Mutations in an antibody Fv directed at a citrate lyase acyl carrier protein

The binder covered several strands, an adjoining loop and a largely basic helical stretch of the citrate lyase acyl carrier protein from an unclassified Desulfovibrio. All structures and binding outcomes here were computed, not measured.

Target sequence: MHLSKIGEAGSAERGDILVTVTPAQEAGIQVELTGKPVILKQFGRQIKELIAETAAKSGVQHALISAKDGGALDCTIKARVRAAIQRAV

Starting Fv: VH: QVQLQQSGPELVKPGASVKISCKASGYTFTSYIMSWVKQRPGEGPEWIGRIIPGPGSASSTGKFKDKATLTADKSSNTAYIHLSSLTSEDSAVYFCARNGANRGMDYWGQGTTLTVSS VL: DIQMTQSPASLSASVGEAVTITCRLSENVYDDLAWYQQKQGKSPQLLVYRASKLAEGVPSRFSGSGSGTQFSLKINSLQPEDFGTYYCQHYLFVPYTFGGGTKLEIK

The predicted pose of the binder on its target:
Amino acid sequence: MHLSKIGEAGSAERGDILVTVTPAQEAGIQVELTGKPVILKQFGRQIKELIAETAAKSGVQHALISAKDGGALDCTIKARVRAAIQRAV
Amino acid sequence: QVQLQQSGPELVKPGASVKISCKASGYTFTSYIMSWVKQRPGEGPEWIGRIIPGPGSASSTGKFKDKATLTADKSSNTAYIHLSSLTSEDSAVYFCARNGANRGMDYWGQGTTLTVSS
Amino acid sequence: DIQMTQSPASLSASVGEAVTITCRLSENVYDDLAWYQQKQGKSPQLLVYRASKLAEGVPSRFSGSGSGTQFSLKINSLQPEDFGTYYCQHYLFVPYTFGGGTKLEIK
Repeated sequence: MHLSKIGEAGSAERGDILVTVTPAQEAGIQVELTGKPVILKQFGRQIKELIAETAAKSGVQHALISAKDGGALDCTIKARVRAAIQRAV
Repeated sequence: QVQLQQSGPELVKPGASVKISCKASGYTFTSYIMSWVKQRPGEGPEWIGRIIPGPGSASSTGKFKDKATLTADKSSNTAYIHLSSLTSEDSAVYFCARNGANRGMDYWGQGTTLTVSS
Repeated sequence: DIQMTQSPASLSASVGEAVTITCRLSENVYDDLAWYQQKQGKSPQLLVYRASKLAEGVPSRFSGSGSGTQFSLKINSLQPEDFGTYYCQHYLFVPYTFGGGTKLEIK
């Protein structure tokens, strides 16, 4: 899959996640995570892995993904990542 | 080759503002995160925040929220940090640094010395 | 913020010796940890990322290890160019935190 522009989905509000997908020069999926420290200390790695895995399953090979987590459930995270990727195509 | 060239040293009075630039070359500016780091004499580095030049989104720590504004000019491949209401505590070397993919800060600017003195 | 404690704060060693610097964190950062070298008057340079991977161009005498809350940087057979200050840093999530540093001096 080729990303040609920046795509964004979601919000940083409670229960949501704001996902911004930027085409990347380097191979691989870079994930930067921002959010509530208490949640990220417990779940930050899992959230980063879920974002990267969802993007890879969508066929993305080169992306910079920044995410601001408001405490989103896994299903919300997946949905926002997919939508942001779709908007970056 | 990747290069980050910062603007020169600044000597300013308390209460003033300053804008430090970081010009990037040798890579696609909009495809990487750019961080800003403060280092006071004899101390370790302190992360201020970062900008992602592509979307233009910036984030900084709560400590720097009202002190520093991060921007980027995509047409000139230049990132900026604007520091306001300067005090002697703002005297430091300020670095820009590119964040690599799943790496820390892999390329750094040469640093800009800011001296706040009456 | 994740607290990071480096030890020792300073260390004297001779060329040819091996040294180990440690970084202890208040929270689990998995392997999202980097090490930097900074020589006086210069900007930091990346040595190690993901706890144990050497950055491009870094000599094999450097090695990183650890995961979770405790990490080490080992320098085998010190060279004159290895003297300076070393910092650990996590990048699990924003904000990123640096350790207080370890100054490595010639004995």

Numbering is sequential along each chain. Binder residues are marked HC (heavy chain) or LC (light chain), and unmarked residues belong to the target. Each trial was compared with the parent, the best design up to that point.

In trial 1, the substitutions R to S at HC position 50 (CDR-H2) and F to M at LC position 93 (CDR-L3) reduced predicted affinity. The serine offered E32 a hydrogen bond in place of a salt bridge and packing. The methionine reached L40 and K41 but, unlike the ring, missed L33. Either loss could have contributed.

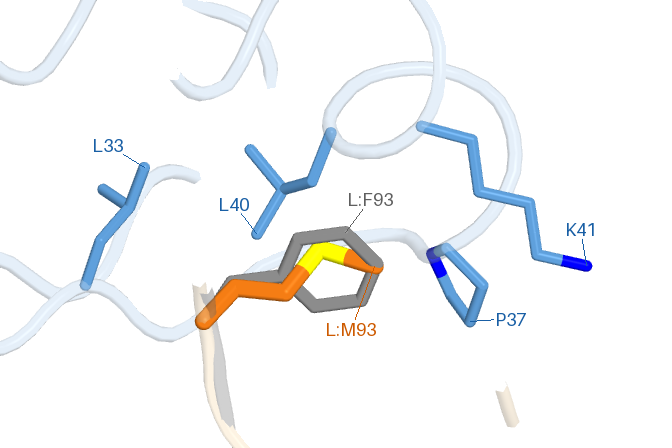
F to M at LC position 93 near L33, L40 and K41, with the old side chain gray, the new one orange and target residues blue. Throughout, dashed lines are the polar contacts of just the one model drawn; some don't hold up in repeat predictions, and the text doesn't count them.

When trial 2 introduced A to V at HC position 101 (CDR-H3) and D to E at LC position 32 (CDR-L1), the modelled complex was tighter. The valine lay against E26 and G28, giving up the alanine's Q30 contact and backbone hydrogen bond to E26. The aspartate had paired only with K48, whereas the longer glutamate also reached R45. Both mutations were carried forward.

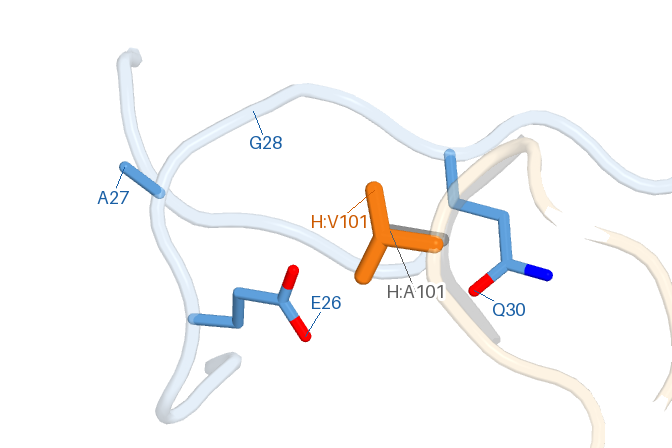
A to V at HC position 101, with E26, G28 and Q30.

In trial 3, after G to V at HC position 54 and P to S at HC position 55, both in CDR-H2, the predicted interface was far less stable. The valine gained contact with T22, but the serine lost the proline's packing against I6 and T20. Replacing both a glycine and a proline may also have reshaped the loop.

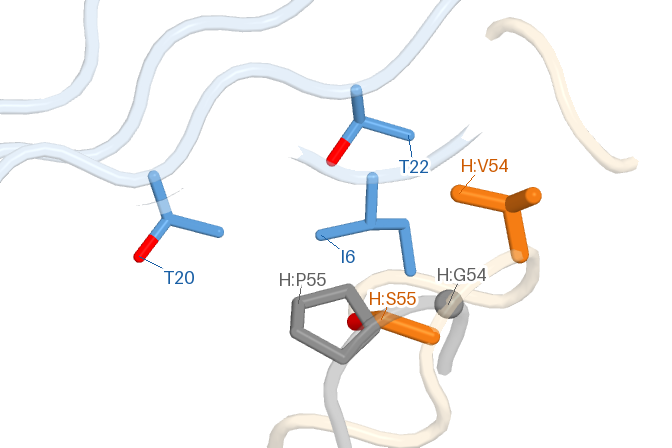
G to V and P to S at HC positions 54 and 55, with I6, T20 and T22.

For trial 4, the model suggested that V to S at HC position 101 and N to M at HC position 102 left affinity lower. The small, polar serine only grazed the loop that the valine had rested on, a likely cost. The methionine, like the asparagine, made little contact with I29 and Q30.

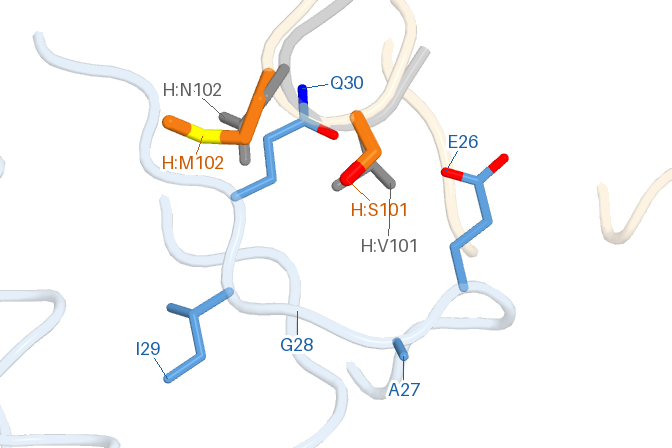
V to S and N to M at HC positions 101 and 102, beside the stretch from E26 to Q30.

Trial 5 modified CDR-L3 through V to Y at LC position 94 and Y to R at LC position 96, and predicted affinity fell. Both new side chains engaged E32, by a hydrogen bond and a salt bridge respectively. However, the backbone hydrogen bond to L33 disappeared, and HC R50 lost its own salt bridge to E32, suggesting that the new arginine merely displaced an existing partner.

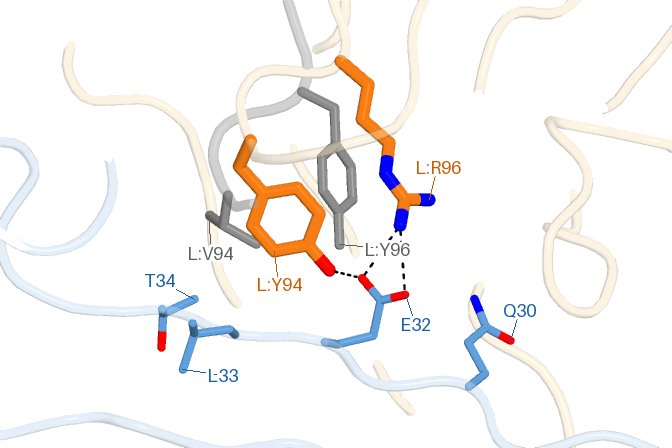
V to Y and Y to R at LC positions 94 and 96, with E32, L33 and T34.

The trial 6 variant, with Y to M at HC position 32 (CDR-H1) and E to Q at LC position 27 (CDR-L1), showed neither gain nor loss in predicted binding. The tyrosine's hydrogen bond to E26 was lost, and the glutamine touched K41 without the former salt bridge. These exposed polar contacts may have contributed little. The parent was retained.

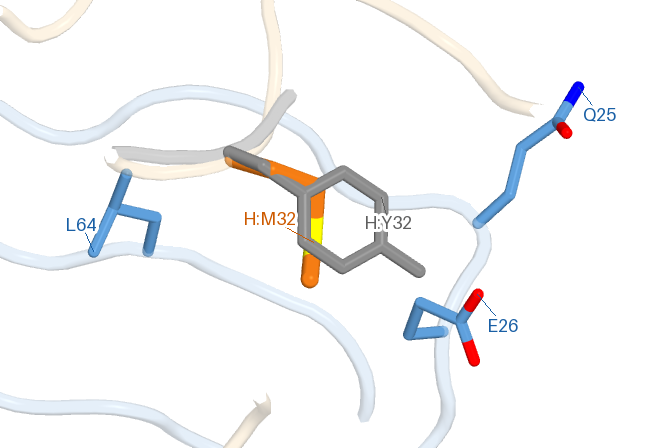
Y to M at HC position 32, with Q25, E26 and L64.

In trial 7, the substitutions G to Y at HC position 54 and Y to N at LC position 96 sharply reduced predicted affinity. The new ring lay against I6 and T20, while HC P55 lost contact with I6. The short asparagine kept neither the hydrogen bond nor the packing that LC Y96 had supplied to E32.

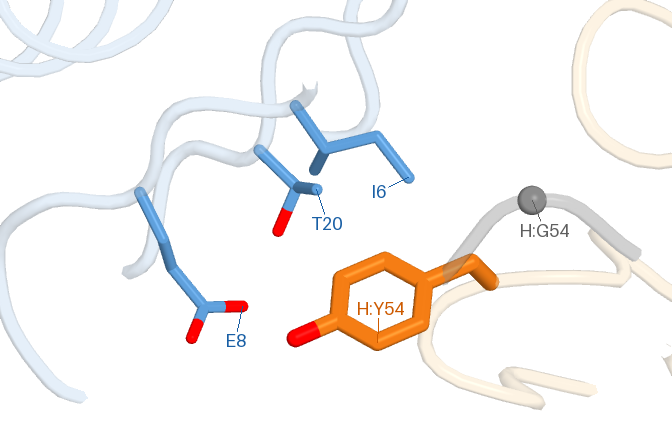
G to Y at HC position 54, with I6, E8 and T20.

When trial 8 introduced S to D at HC position 57 (CDR-H2) and F to Y at LC position 93, the modelled complex was tighter. The serine had made no lasting contact, whereas the aspartate formed a salt bridge with K68. The tyrosine kept a ring against L33 and L40, though no longer against K41. The added charge pair plausibly helped, and both mutations entered the parent.

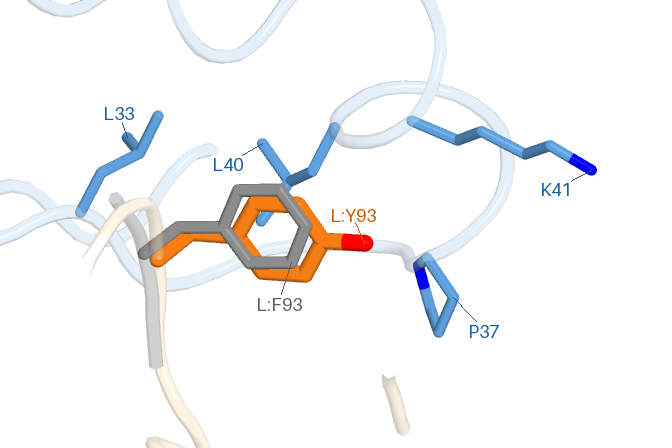
F to Y at LC position 93, with L33, L40 and K41.

In trial 9, after G to I at HC position 54 and N to G at HC position 102, the predicted interface was less stable. The isoleucine packed against I6 and T22 and formed a backbone hydrogen bond to T22, but HC P55 lost T20. The glycine removed a hydrogen bond that the asparagine made to the I29 backbone in this parent.

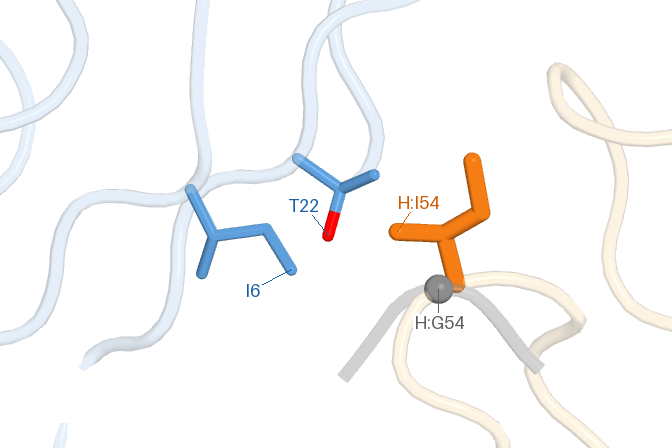
G to I at HC position 54, with I6 and T22.

For trial 10, the model suggested that I to M at HC position 33 (CDR-H1) and N to R at HC position 102 left affinity lower. The methionine preserved the isoleucine's contacts with E32 and L64. The arginine gave up the hydrogen bond to I29 and sat near R45, where repulsion between like charges was a plausible penalty.

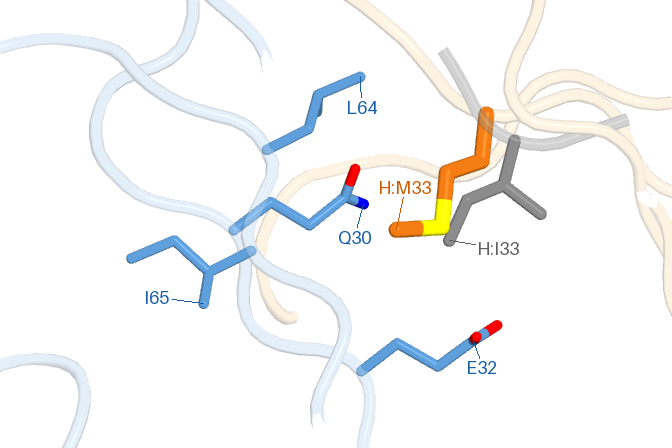
I to M at HC position 33, with Q30, E32 and L64.

Trial 11 altered CDR-L3 through L to Y at LC position 92 and Y to N at LC position 93, and predicted affinity fell. The new tyrosine kept the backbone hydrogen bond to K48, shifted its packing from R45 to K48 and hydrogen-bonded to the R45 backbone. The asparagine left L33 and L40 without their aromatic partner, probably a costly loss of hydrophobic contact.

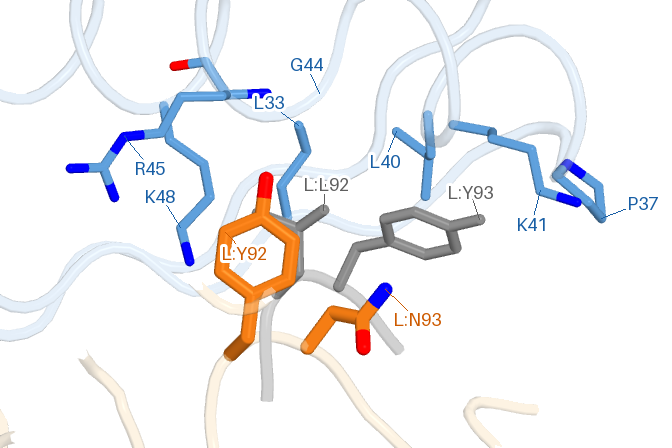
L to Y and Y to N at LC positions 92 and 93, with L33, L40, R45 and K48.

The trial 12 variant, with A to G at HC position 58 (CDR-H2) and V to T at LC position 94, was predicted to bind better and became the parent. Threonine, similar in shape to valine, preserved the E32 packing and the backbone pairing with L33 while adding a hydrogen bond to T34. LC Y96 lost its hydrogen bond to E32. HC position 58 had no stable target contact before or after, so its role was unexplained.

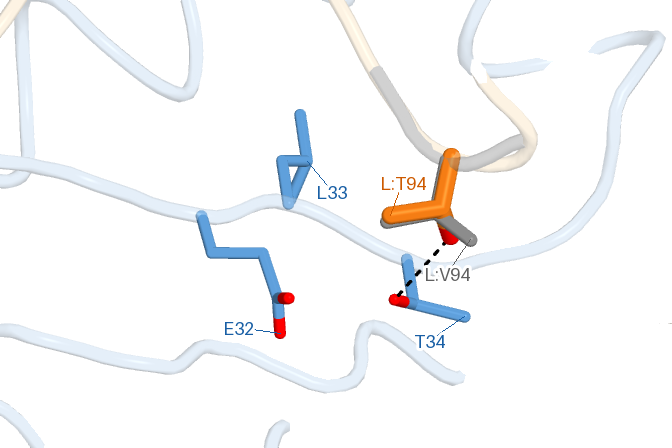
V to T at LC position 94, with E32, L33 and T34.

In trial 13, the substitutions D to S at HC position 57 and Y to R at LC position 30 (CDR-L1) were neutral for predicted affinity. The salt bridge to K68 was lost. The arginine still packed against R45, as the tyrosine had, and added a hydrogen bond to its backbone and a salt bridge to E49. These effects may have cancelled, and neither mutation was kept.

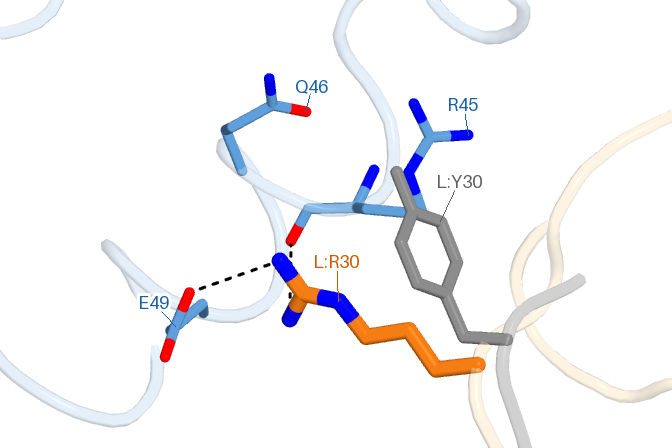
Y to R at LC position 30, with R45, Q46 and E49.

When trial 14 introduced Y to F at HC position 32 and V to I at HC position 101, the modelled complex was about as tight as the parent, which was retained. The phenylalanine stayed against E26 without the hydrogen bond, again suggesting that the hydroxyl was dispensable. The isoleucine kept the valine's contacts with G28 and Q30, but not E26.

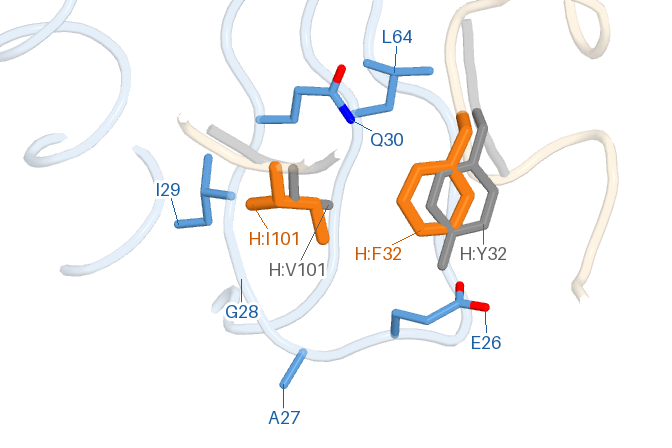
Y to F and V to I at HC positions 32 and 101, with E26, G28 and Q30.

In trial 15, after P to F at HC position 55 and T to K at LC position 94, the predicted interface was far less stable. The phenylalanine extended the proline's contacts to T22 and S66, and the lysine added a salt bridge to E32. However, the backbone hydrogen bond to L33 was lost, as was the one from HC G100 to Q30. The larger side chains may have pushed these backbones apart.

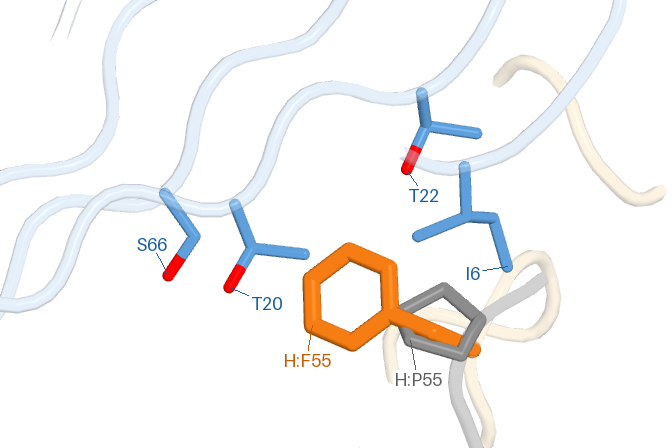
P to F at HC position 55, with I6, T20, T22 and S66.

For trial 16, the model suggested that I to D at HC position 52 (CDR-H2) and E to R at LC position 32 left affinity far lower. No reliable binding pose emerged, so the new contacts were unknown. In the parent's geometry, the aspartate would replace a lightly contacting isoleucine near the acidic E32, and the arginine would face R45 and K48. Both changes could have caused repulsion.

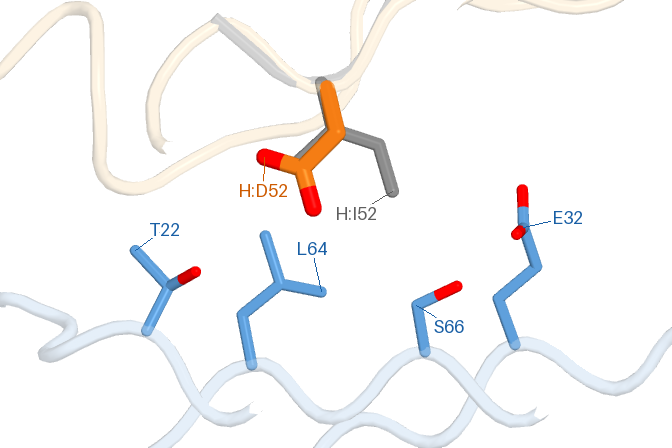
I to D at HC position 52, overlaid on the earlier design's pose, with T22, E32, L64 and S66.

The best design was the trial 12 variant, which had a confidently modelled interface and was predicted to bind far better than the starting Fv. It carried HC D57, G58 and V101, and LC E32, Y93 and T94.

Final Fv: VH: QVQLQQSGPELVKPGASVKISCKASGYTFTSYIMSWVKQRPGEGPEWIGRIIPGPGDGSSTGKFKDKATLTADKSSNTAYIHLSSLTSEDSAVYFCARNGVNRGMDYWGQGTTLTVSS VL: DIQMTQSPASLSASVGEAVTITCRLSENVYDELAWYQQKQGKSPQLLVYRASKLAEGVPSRFSGSGSGTQFSLKINSLQPEDFGTYYCQHYLYTPYTFGGGTKLEIK

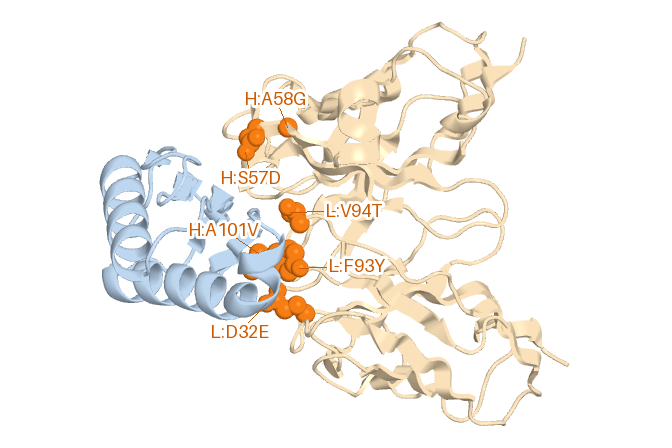
The final complex, with the target pale blue, the binder pale orange and side chains differing from the start as orange spheres.

Because mutations came in pairs, preferences at single positions remained inferences. The predictions favored complementary charges: an acid at LC position 32 long enough to reach R45 and K48, an acid at HC position 57 facing K68, and HC R50 paired with E32. They also favored an aromatic ring at LC position 93 over L33 and L40, and a branched hydrophobic residue at HC position 101 against the loop around G28. LC position 94 suited a compact side chain, particularly threonine, that preserved backbone pairing with L33. The best design also retained HC G54, HC P55, HC N102 and LC Y96, as every variant replacing one of them fared worse.

The predictions disfavored bulk at HC positions 54 and 55 or LC position 94, even when it added contacts, and small polar residues at the hydrophobic sites. They also argued against positive charge at LC position 32 or HC position 102, and negative charge at HC position 52.